# Designing a Minibinder for a Desulfovibrio Antidote Protein

The target is a putative addiction module antidote protein from Desulfovibrio sp. An276.

Target sequence: MCKVMKQLAVLDMADLLENEEIMAGYLSEIVATGDSDLVLSAICDIVRAKGMAAIASEAGLSREALDAALSPGAPPDLALVLQLLRAFGLKLLVAPA

Starting binder sequence: SEKALIELGEKMEKEIEKNPELKKAYEEYKKEIEEGKPVDYPSEFFKALSLEDKKVLIVLIAVLMIVKKNQ

The predicted pose of the binder on its target:
């Protein structure tokens, strides 16, 4: 899931995620949808942008374990999401709607 | 879900209307993504955008890519 082979002429979202402020804005809009599959997909984009190996190492996971944990069929794992946000250099803030 | 994706796209399209150059760039990306054509990427135009404009455009591009994947 987190691995995307770049095809000729096809964008990878990870290439557009230039810095942490852009990542934060992107993820925030996706989270606001309330759609967990979209949130998981956005997290995978950020993992690819930051580097799969670096993020897995920060989280104390192998690449394979991280990829499996973020797979569409994997059970929800809030602790992992919070850990990944920290590894991204992001923090979770809540605000009234 | 399809509804969440459509609503997000509509929200961001309203934001993009505020900036004609950004809207033009979005329409070019949209055309190329829908046609499967090569995209020079990340483009020099994208790199030069303000932070605020990048945030809007990136979300719209993500919506397009997810829609294309589902077709």
């Amino acid at each position: 899931m987190c691995k995307v082979m770049k095809q000729l002429a096809v964008l990878d979202m990870a290439d557009l995620l230039e810095n942490e402020e852009i990542m934060a804005g992107y993820l925030s809009e996706i989270v606001a949808t309330g759609d967990s599959d979209l949130v998981l997909s956005a997290i995978c984009d950020i993992v690819r942008a930051k580097g799969m190996a670096a993020i897995a190492s920060e989280a104390g996971l192998s690449r394979e374990a991280l990829d499996a944990a973020l797979s569409p069929g994997a059970p929800p794992d809030l602790a992992l999401v919070l850990q990944l946000l920290r590894a991204f250099g992001l923090k979770l803030l809540v605000a009234p709607a | 879900s399809e509804k969440a994706l459509i609503e997000l796209g509509e929200k961001m399209e309203k934001e993009i209307e505020k900036n004609p150059e950004l809207k033009k760039a979005y329409e070019e990306y949209k055309k190329e993504i829908e046609e499967g054509k090569p995209v020079d990427y990340p483009s020099e135009f994208f790199k030069a955008l303000s932070l605020e404009d990048k945030k809007v455009l990136i979300v719209l591009i993500a919506v397009l890519m997810i829609v294309k994947k589902n077709q």

All structures and binding outcomes described here were computed, and none was measured.

## Mutant 1: Tyr41His and Leu51Met

With Tyr41His and Leu51Met, the binder was predicted to bind about as tightly as the template, the best design so far. In a binder loop, Tyr41 had rested on target Leu11 and Leu16, whereas the smaller histidine kept only Leu11. In helix 4, Met51 retained leucine's contacts with target Glu21 and Ile22 and added Asn19. The starting design remained the template.

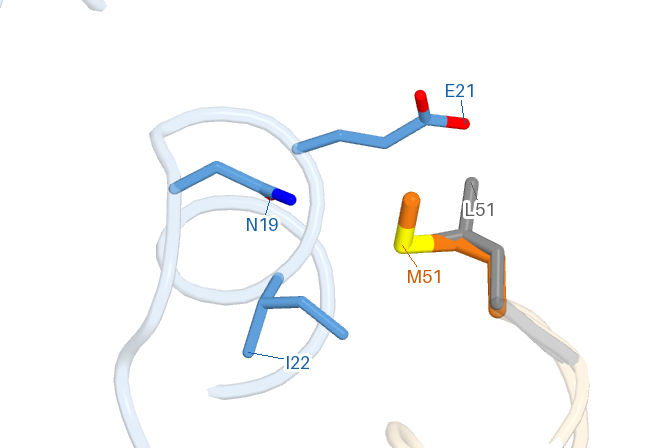
Leu51Met beside target Asn19, Glu21 and Ile22, with the old side chain gray, the new one orange and target residues blue. The close-ups each come from a single predicted structure, whose polar contacts are dashed; a bond that most other predictions lack is treated as absent in the text.

## Mutant 2: Glu32Leu and Leu51Asn

Relative to the template, Glu32Leu and Leu51Asn made a better predicted binder. Asn51 still packed against target Glu21 and Ile22, and its amide added a hydrogen bond to Glu21. Position 32, in helix 2, had no lasting target contact before or after. The hydrogen bond was a plausible cause, although neither edit was tested alone. Both were carried into the new template.

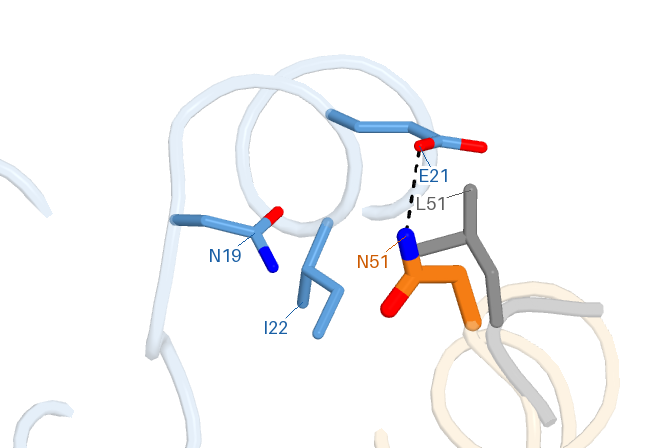
Leu51Asn with target Asn19, Glu21 and Ile22.

## Mutant 3: Phe46Tyr

The computed affinity conferred by Phe46Tyr roughly equaled the template's. This helix 3 ring stayed on target Leu16, gained a hydrogen bond to that residue's backbone and also touched target Glu18. Exposed hydrogen bonds compete with water, which may be why the added hydroxyl earned nothing. The edit was not kept.

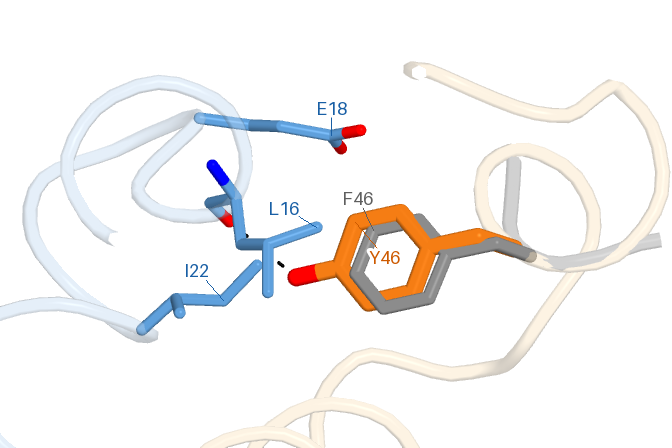
Phe46Tyr with target Leu16, Glu18 and Ile22.

## Mutant 4: Tyr41His and Ile61Phe

Predicted affinity after Tyr41His and Ile61Phe was essentially unchanged. Tyr41 had covered target Leu11, Asp15 and Leu16, while histidine reached only Leu16. In helix 4, Phe61 met target Leu11, Met13 and Leu16 just as isoleucine had, suggesting room for a ring. Binder Lys55 switched its salt bridge from target Glu21 to Glu29. The template stood.

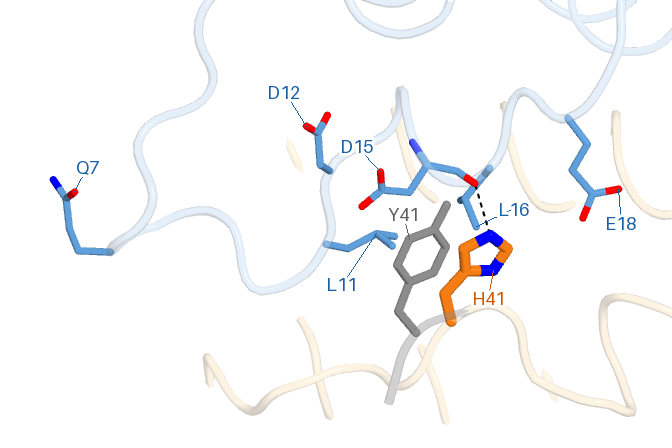
Tyr41His with target Leu11, Asp15, Leu16 and their neighbors.

## Mutant 5: Leu8Val

The model suggested that Leu8Val lowered affinity. Leu8, in helix 1, had leaned on target Thr33, but the binder shifted and valine lay against target Leu16 and Ile22. Valine is shorter, and its branch near the backbone suits helices poorly, so it may have unsettled helix 1. Leucine was retained.

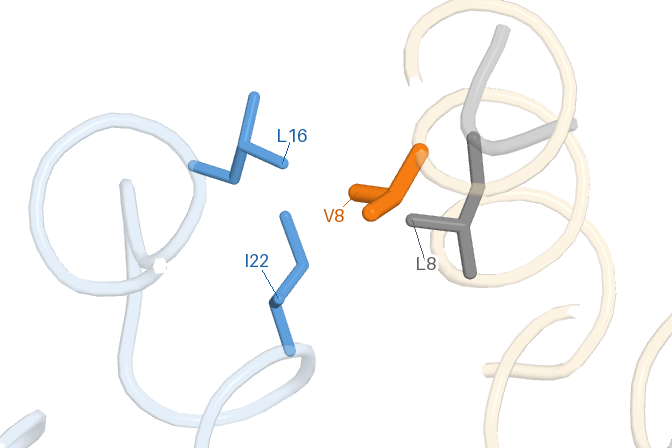
Leu8Val with target Leu16 and Ile22, the old binder laid onto the new pose.

## Mutant 6: Lys54His and Ile58Lys

With Lys54His and Ile58Lys, the binder was predicted to bind far less tightly. In helix 4, Lys54 had formed a salt bridge with target Glu18 and packed against Ile22, while Ile58 had sat on target Leu16 and Tyr26. The mutant could not be placed reliably on the target. Losing an ion pair and putting a charge on a hydrophobic patch could each have hurt. Both edits were dropped.

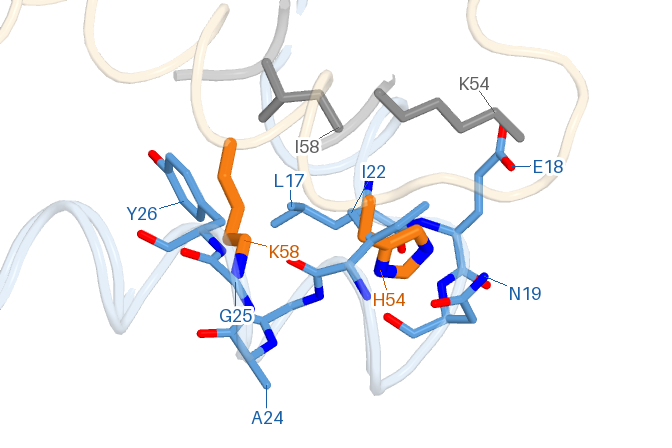
Ile58Lys and Lys54His, laid onto the earlier design's pose, near target Glu18, Ile22 and Tyr26.

## Mutant 7: Phe46Leu and Asn51Leu

Relative to the template, Phe46Leu and Asn51Leu made a poorer predicted binder. Leu46 only grazed target Leu16, which the ring had covered. Leu51 kept the packing against target Glu21 and Ile22 but could not hydrogen-bond to Glu21. This agreed with a role for Asn51, though the weaker packing at 46 could also have been responsible. Neither edit was adopted.

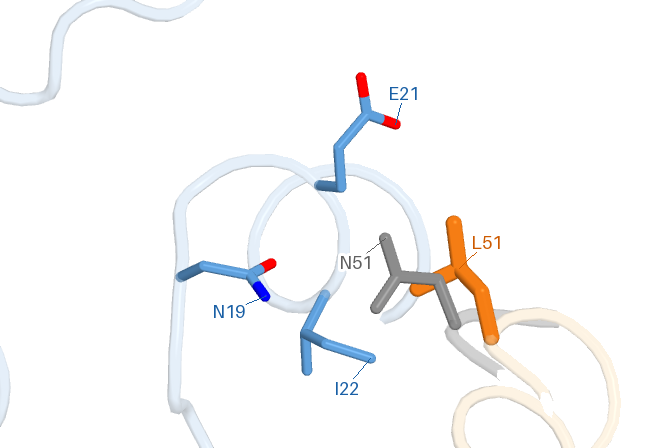
Asn51Leu with target Asn19, Glu21 and Ile22.

## Mutant 8: Ala4Arg and Lys37Arg

The computed affinity conferred by Ala4Arg and Lys37Arg trailed the template's. Ala4, in helix 1, had fitted against target Asp35. Arginine instead lay on target Thr33 and hydrogen-bonded to the Gly34 backbone, forming no salt bridge with Asp35. Loop position 37 had no steady target contact in either form, making position 4 the likelier cause. The template was kept.

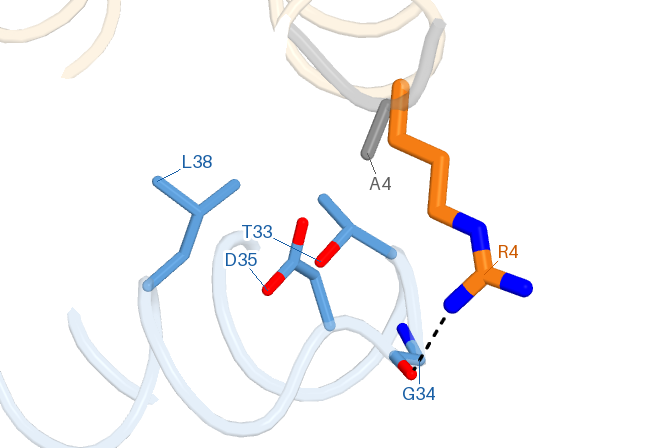
Ala4Arg with target Thr33, Gly34, Asp35 and Leu38.

## Mutant 9: Ala4Tyr

Predicted affinity after Ala4Tyr was reduced. Like arginine, tyrosine left target Asp35 for Thr33, and binder Leu8 moved from target Thr33 to Glu29. Two chemically different large residues had now behaved alike, suggesting that this close approach to the target needed a small side chain. Alanine stayed.

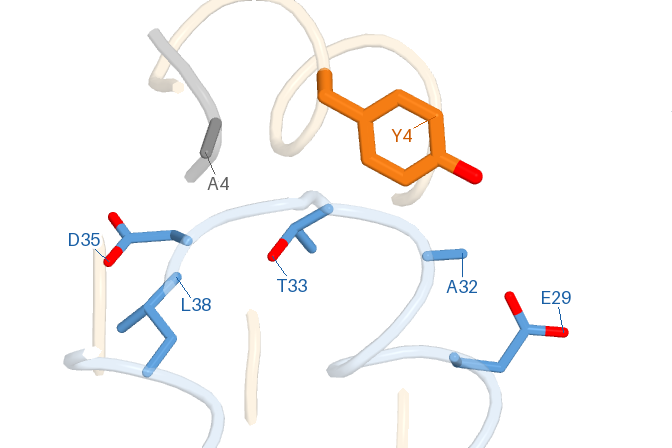
Ala4Tyr with target Glu29, Ala32, Thr33, Asp35 and Leu38.

## Mutant 10: Asp40Ala and Tyr41Met

The model suggested that Asp40Ala and Tyr41Met left affinity about where it was. Loop position 40 made no lasting target contact with either residue. Met41 preserved tyrosine's packing on target Leu11 and Leu16 but lost Asp15, so a flexible nonpolar chain apparently could replace the ring. The template did not change.

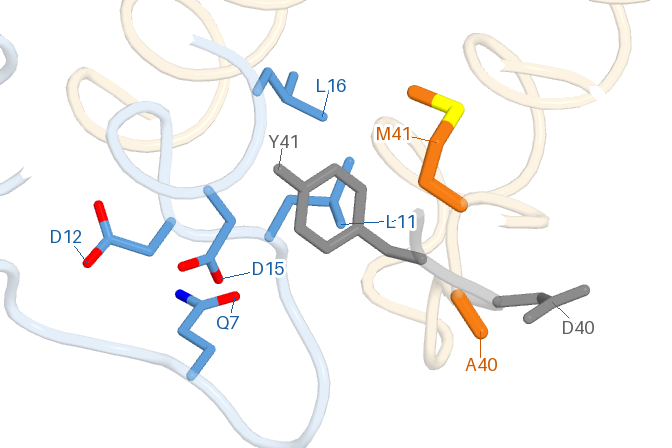
Tyr41Met and Asp40Ala near target Leu11, Asp15 and Leu16.

## Mutant 11: Ser1Arg and Val59Tyr

With Ser1Arg and Val59Tyr, the binder was expected to bind far less tightly. Ser1 had hydrogen-bonded to target Asp35, whereas arginine found no steady partner. Val59, in helix 4, had fitted against target Tyr26 and Glu29. In a different pose, Tyr59 contacted target Met13, Leu16 and Tyr26 and hydrogen-bonded to the Leu16 backbone. The ring may have been too large for the original site, but the two effects could not be separated. Both edits were discarded.

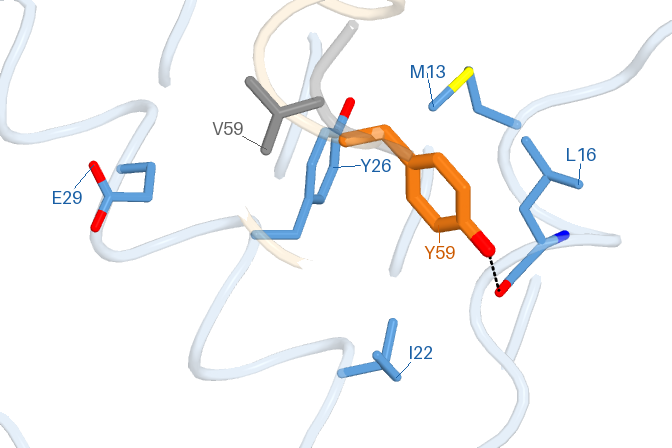
Val59Tyr with target Met13, Leu16, Ile22, Tyr26 and Glu29.

## Mutant 12: Leu8Glu and Phe46Tyr

Relative to the template, Leu8Glu and Phe46Tyr made a roughly equivalent predicted binder. Tyr46 again hydrogen-bonded to the backbone of target Leu16. Glu8 gave up target Thr33 and approached the like-charged Glu29, which lost its salt bridge to binder Lys11. New packing of binder Glu2 on target Leu38 and binder Leu5 on target Ile30 may have compensated. Glutamate also suits helices better than valine does. Neither edit was kept.

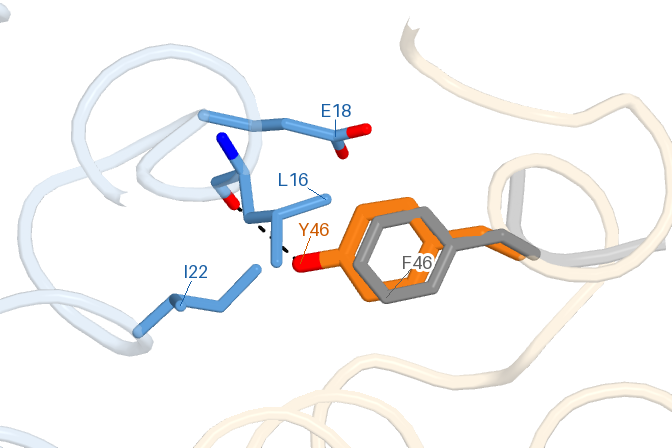
Phe46Tyr with target Leu16, Glu18 and Ile22.

## Mutant 13: Glu28Lys

The computed affinity conferred by Glu28Lys exceeded the template's. Neither residue at this helix 2 position held a target contact. Elsewhere, binder Val39 took over target Leu11 from binder Tyr41, which gained a hydrogen bond to target Glu18, and binder Lys55 traded target Glu21 for Glu29. These changes did not clearly explain the gain. A more positive binder may simply have suited the acidic target surface. This mutant became the template.

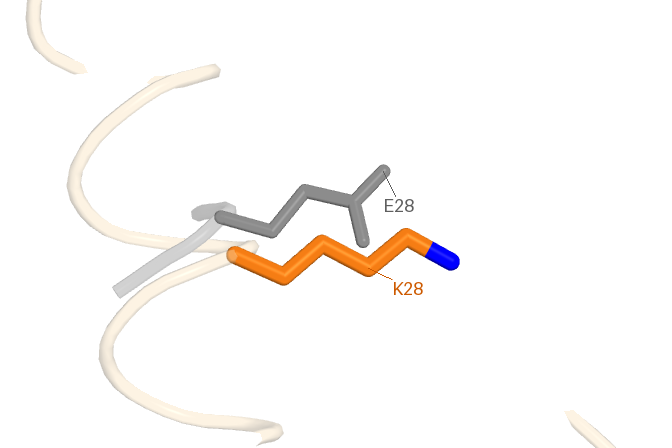
Glu28Lys, with no target residue close enough to be drawn.

## Mutant 14: Ile61Phe and Ala62Glu

Predicted affinity after Ile61Phe and Ala62Glu was about the same. Phe61 kept target Met13 and Leu16 and added Leu11. Its helix 4 neighbor Glu62 preserved alanine's packing on target Met13 and Tyr26 and hydrogen-bonded to target Ser41, but came close to target Asp45. That repulsion may have offset the added contacts. The template stood.

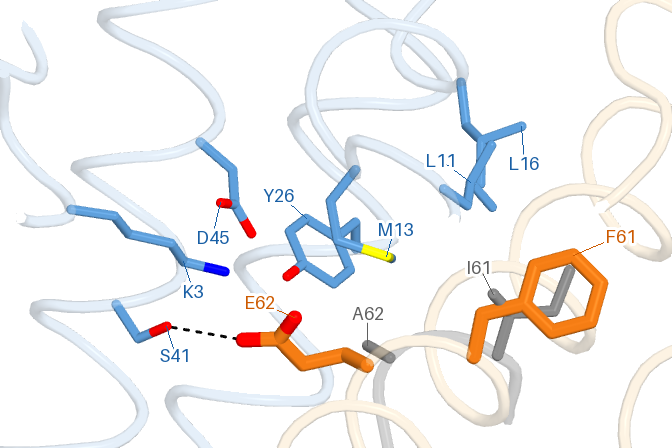
Ala62Glu and Ile61Phe near target Leu11, Met13, Leu16, Tyr26, Ser41 and Asp45.

## Mutant 15: Met65Ile

The model suggested that Met65Ile left affinity near its previous level. Met65, late in helix 4, had rested on target Leu11 and Met13. Isoleucine made no lasting contact, the pose shifted, and binder Val39 lost target Leu11. The contacts did not explain why these losses were tolerated. Methionine was retained.

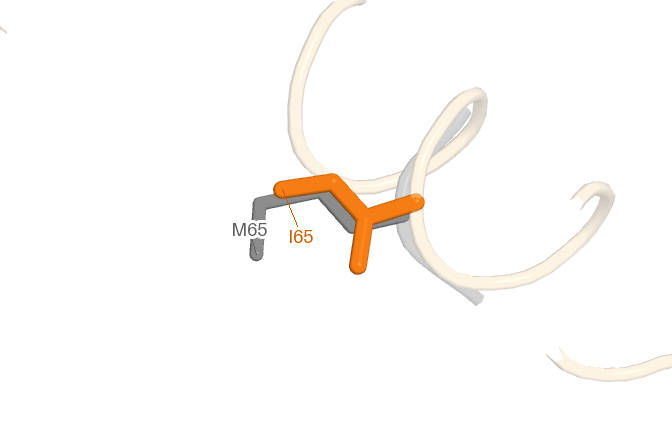
Met65Ile, with the old binder laid onto the new pose and no target residue near enough to draw.

## Mutant 16: Lys54Phe

With Lys54Phe, the binder was predicted to bind less tightly. The salt bridge to target Glu18 and the packing on Ile22 disappeared, and the binder took a different pose with Phe54 against target Leu38. Together with mutant 6, this suggested that lysine's charge and reach helped orient helix 4. The edit was rejected.

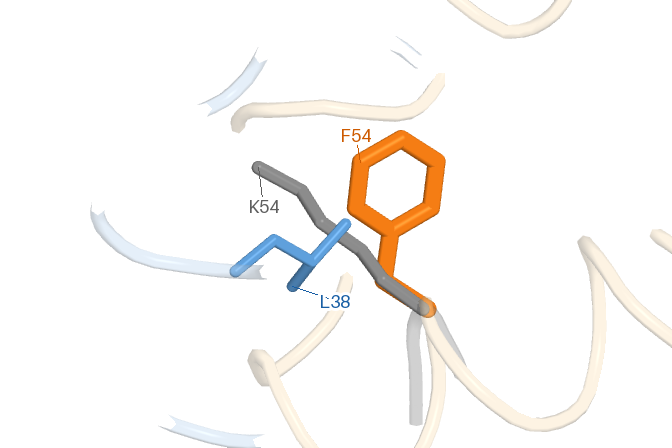
Lys54Phe with target Leu38, the old binder laid onto the new pose.

## Mutant 17: Met65Leu

Relative to the template, Met65Leu made an equivalent predicted binder. Leucine, similarly sized and nonpolar, reproduced methionine's packing on target Leu11 and Met13. Binder Tyr41 regained target Leu11 and lost its hydrogen bond to Glu18, which therefore seemed dispensable. The template was unchanged.

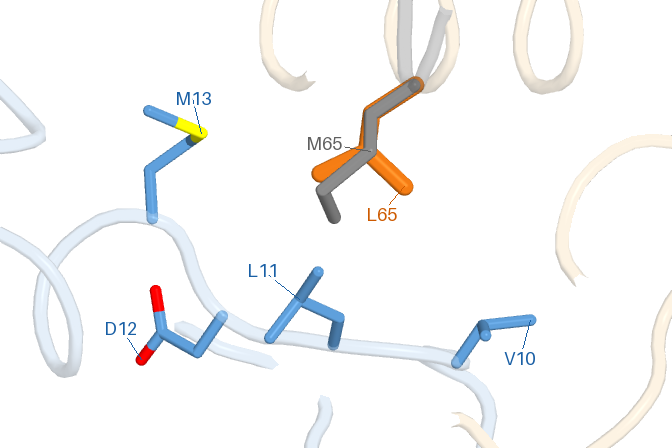
Met65Leu with target Val10, Leu11, Asp12 and Met13.

## Mutant 18: Lys37Arg

The computed affinity conferred by Lys37Arg about matched the template's. The loop lysine had only brushed target Ala9, and arginine kept the charge without a steady contact. Although made on a later template, this edit supported attributing the loss in mutant 8 to Ala4Arg. It was not carried forward.

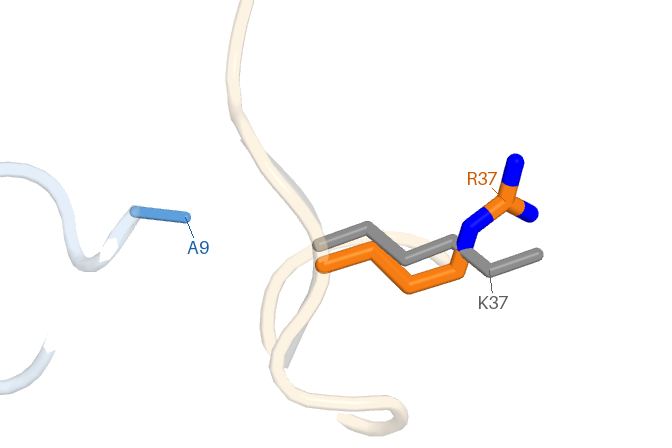
Lys37Arg near target Ala9.

## Mutant 19: Lys55His and Ile61Met

Predicted affinity after Lys55His and Ile61Met was reduced. In helix 4, His55 still packed on target Gly25 and Glu29, but this mostly uncharged side chain lost the Glu29 salt bridge. Met61 kept target Leu16 and exchanged Met13 for Leu11. Binder Ser1 and Ala4 also lost contacts with target Asp35. The missing ion pair was a plausible cause, though it was not isolated. Neither edit was kept.

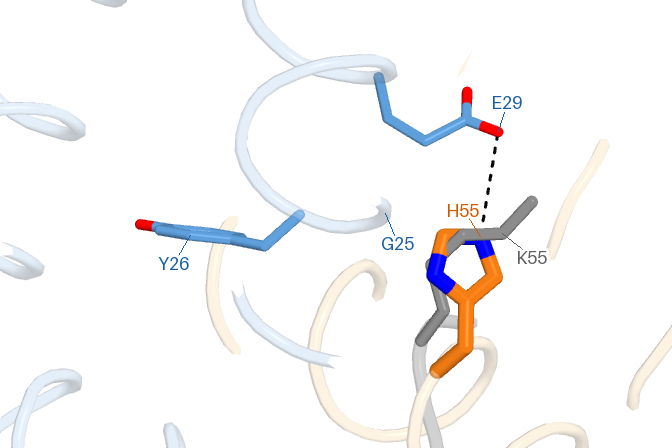
Lys55His with target Gly25, Tyr26 and Glu29.

## What the target wants from a binder

The best design was mutant 13, carrying Glu28Lys, Glu32Leu and Leu51Asn. It was predicted to bind better than the starting design, with a confidently modelled interface.

Final binder sequence: SEKALIELGEKMEKEIEKNPELKKAYEKYKKLIEEGKPVDYPSEFFKALSNEDKKVLIVLIAVLMIVKKNQ

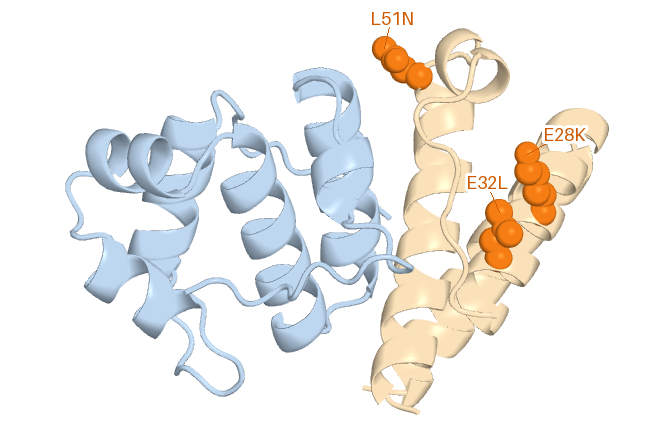
The final complex, with the target pale blue, the binder pale orange and the side chains that differ from the start as orange spheres.

The predictions favored a hydrophobic face on binder helix 4, with Ile58, Ile61, Ala62 and Met65 covering the patch formed by target Leu11, Met13, Leu16 and Tyr26, and a compact Val59 against target Glu29. Positions 41, 61 and 65 accepted several side chains, while position 46 did best with an aromatic ring.

Around that core, they favored partners for the target's glutamates: binder Lys54 for Glu18, Asn51 for Glu21, and Lys55 and Lys11 for Glu29. Lysine was also preferred to glutamate at binder position 28, outside the interface. At the binder's N-terminal end, they favored small Ser1 and Ala4 beside target Asp35, and a helix-compatible residue at 8.

The clearest things to avoid were bulk at binder position 4, valine at 8 and phenylalanine at 54. Lysine at 58, histidine at 54 or 55, tyrosine at 59, arginine at 1 and leucine at 46 were also suspect, although each was tried only alongside another edit.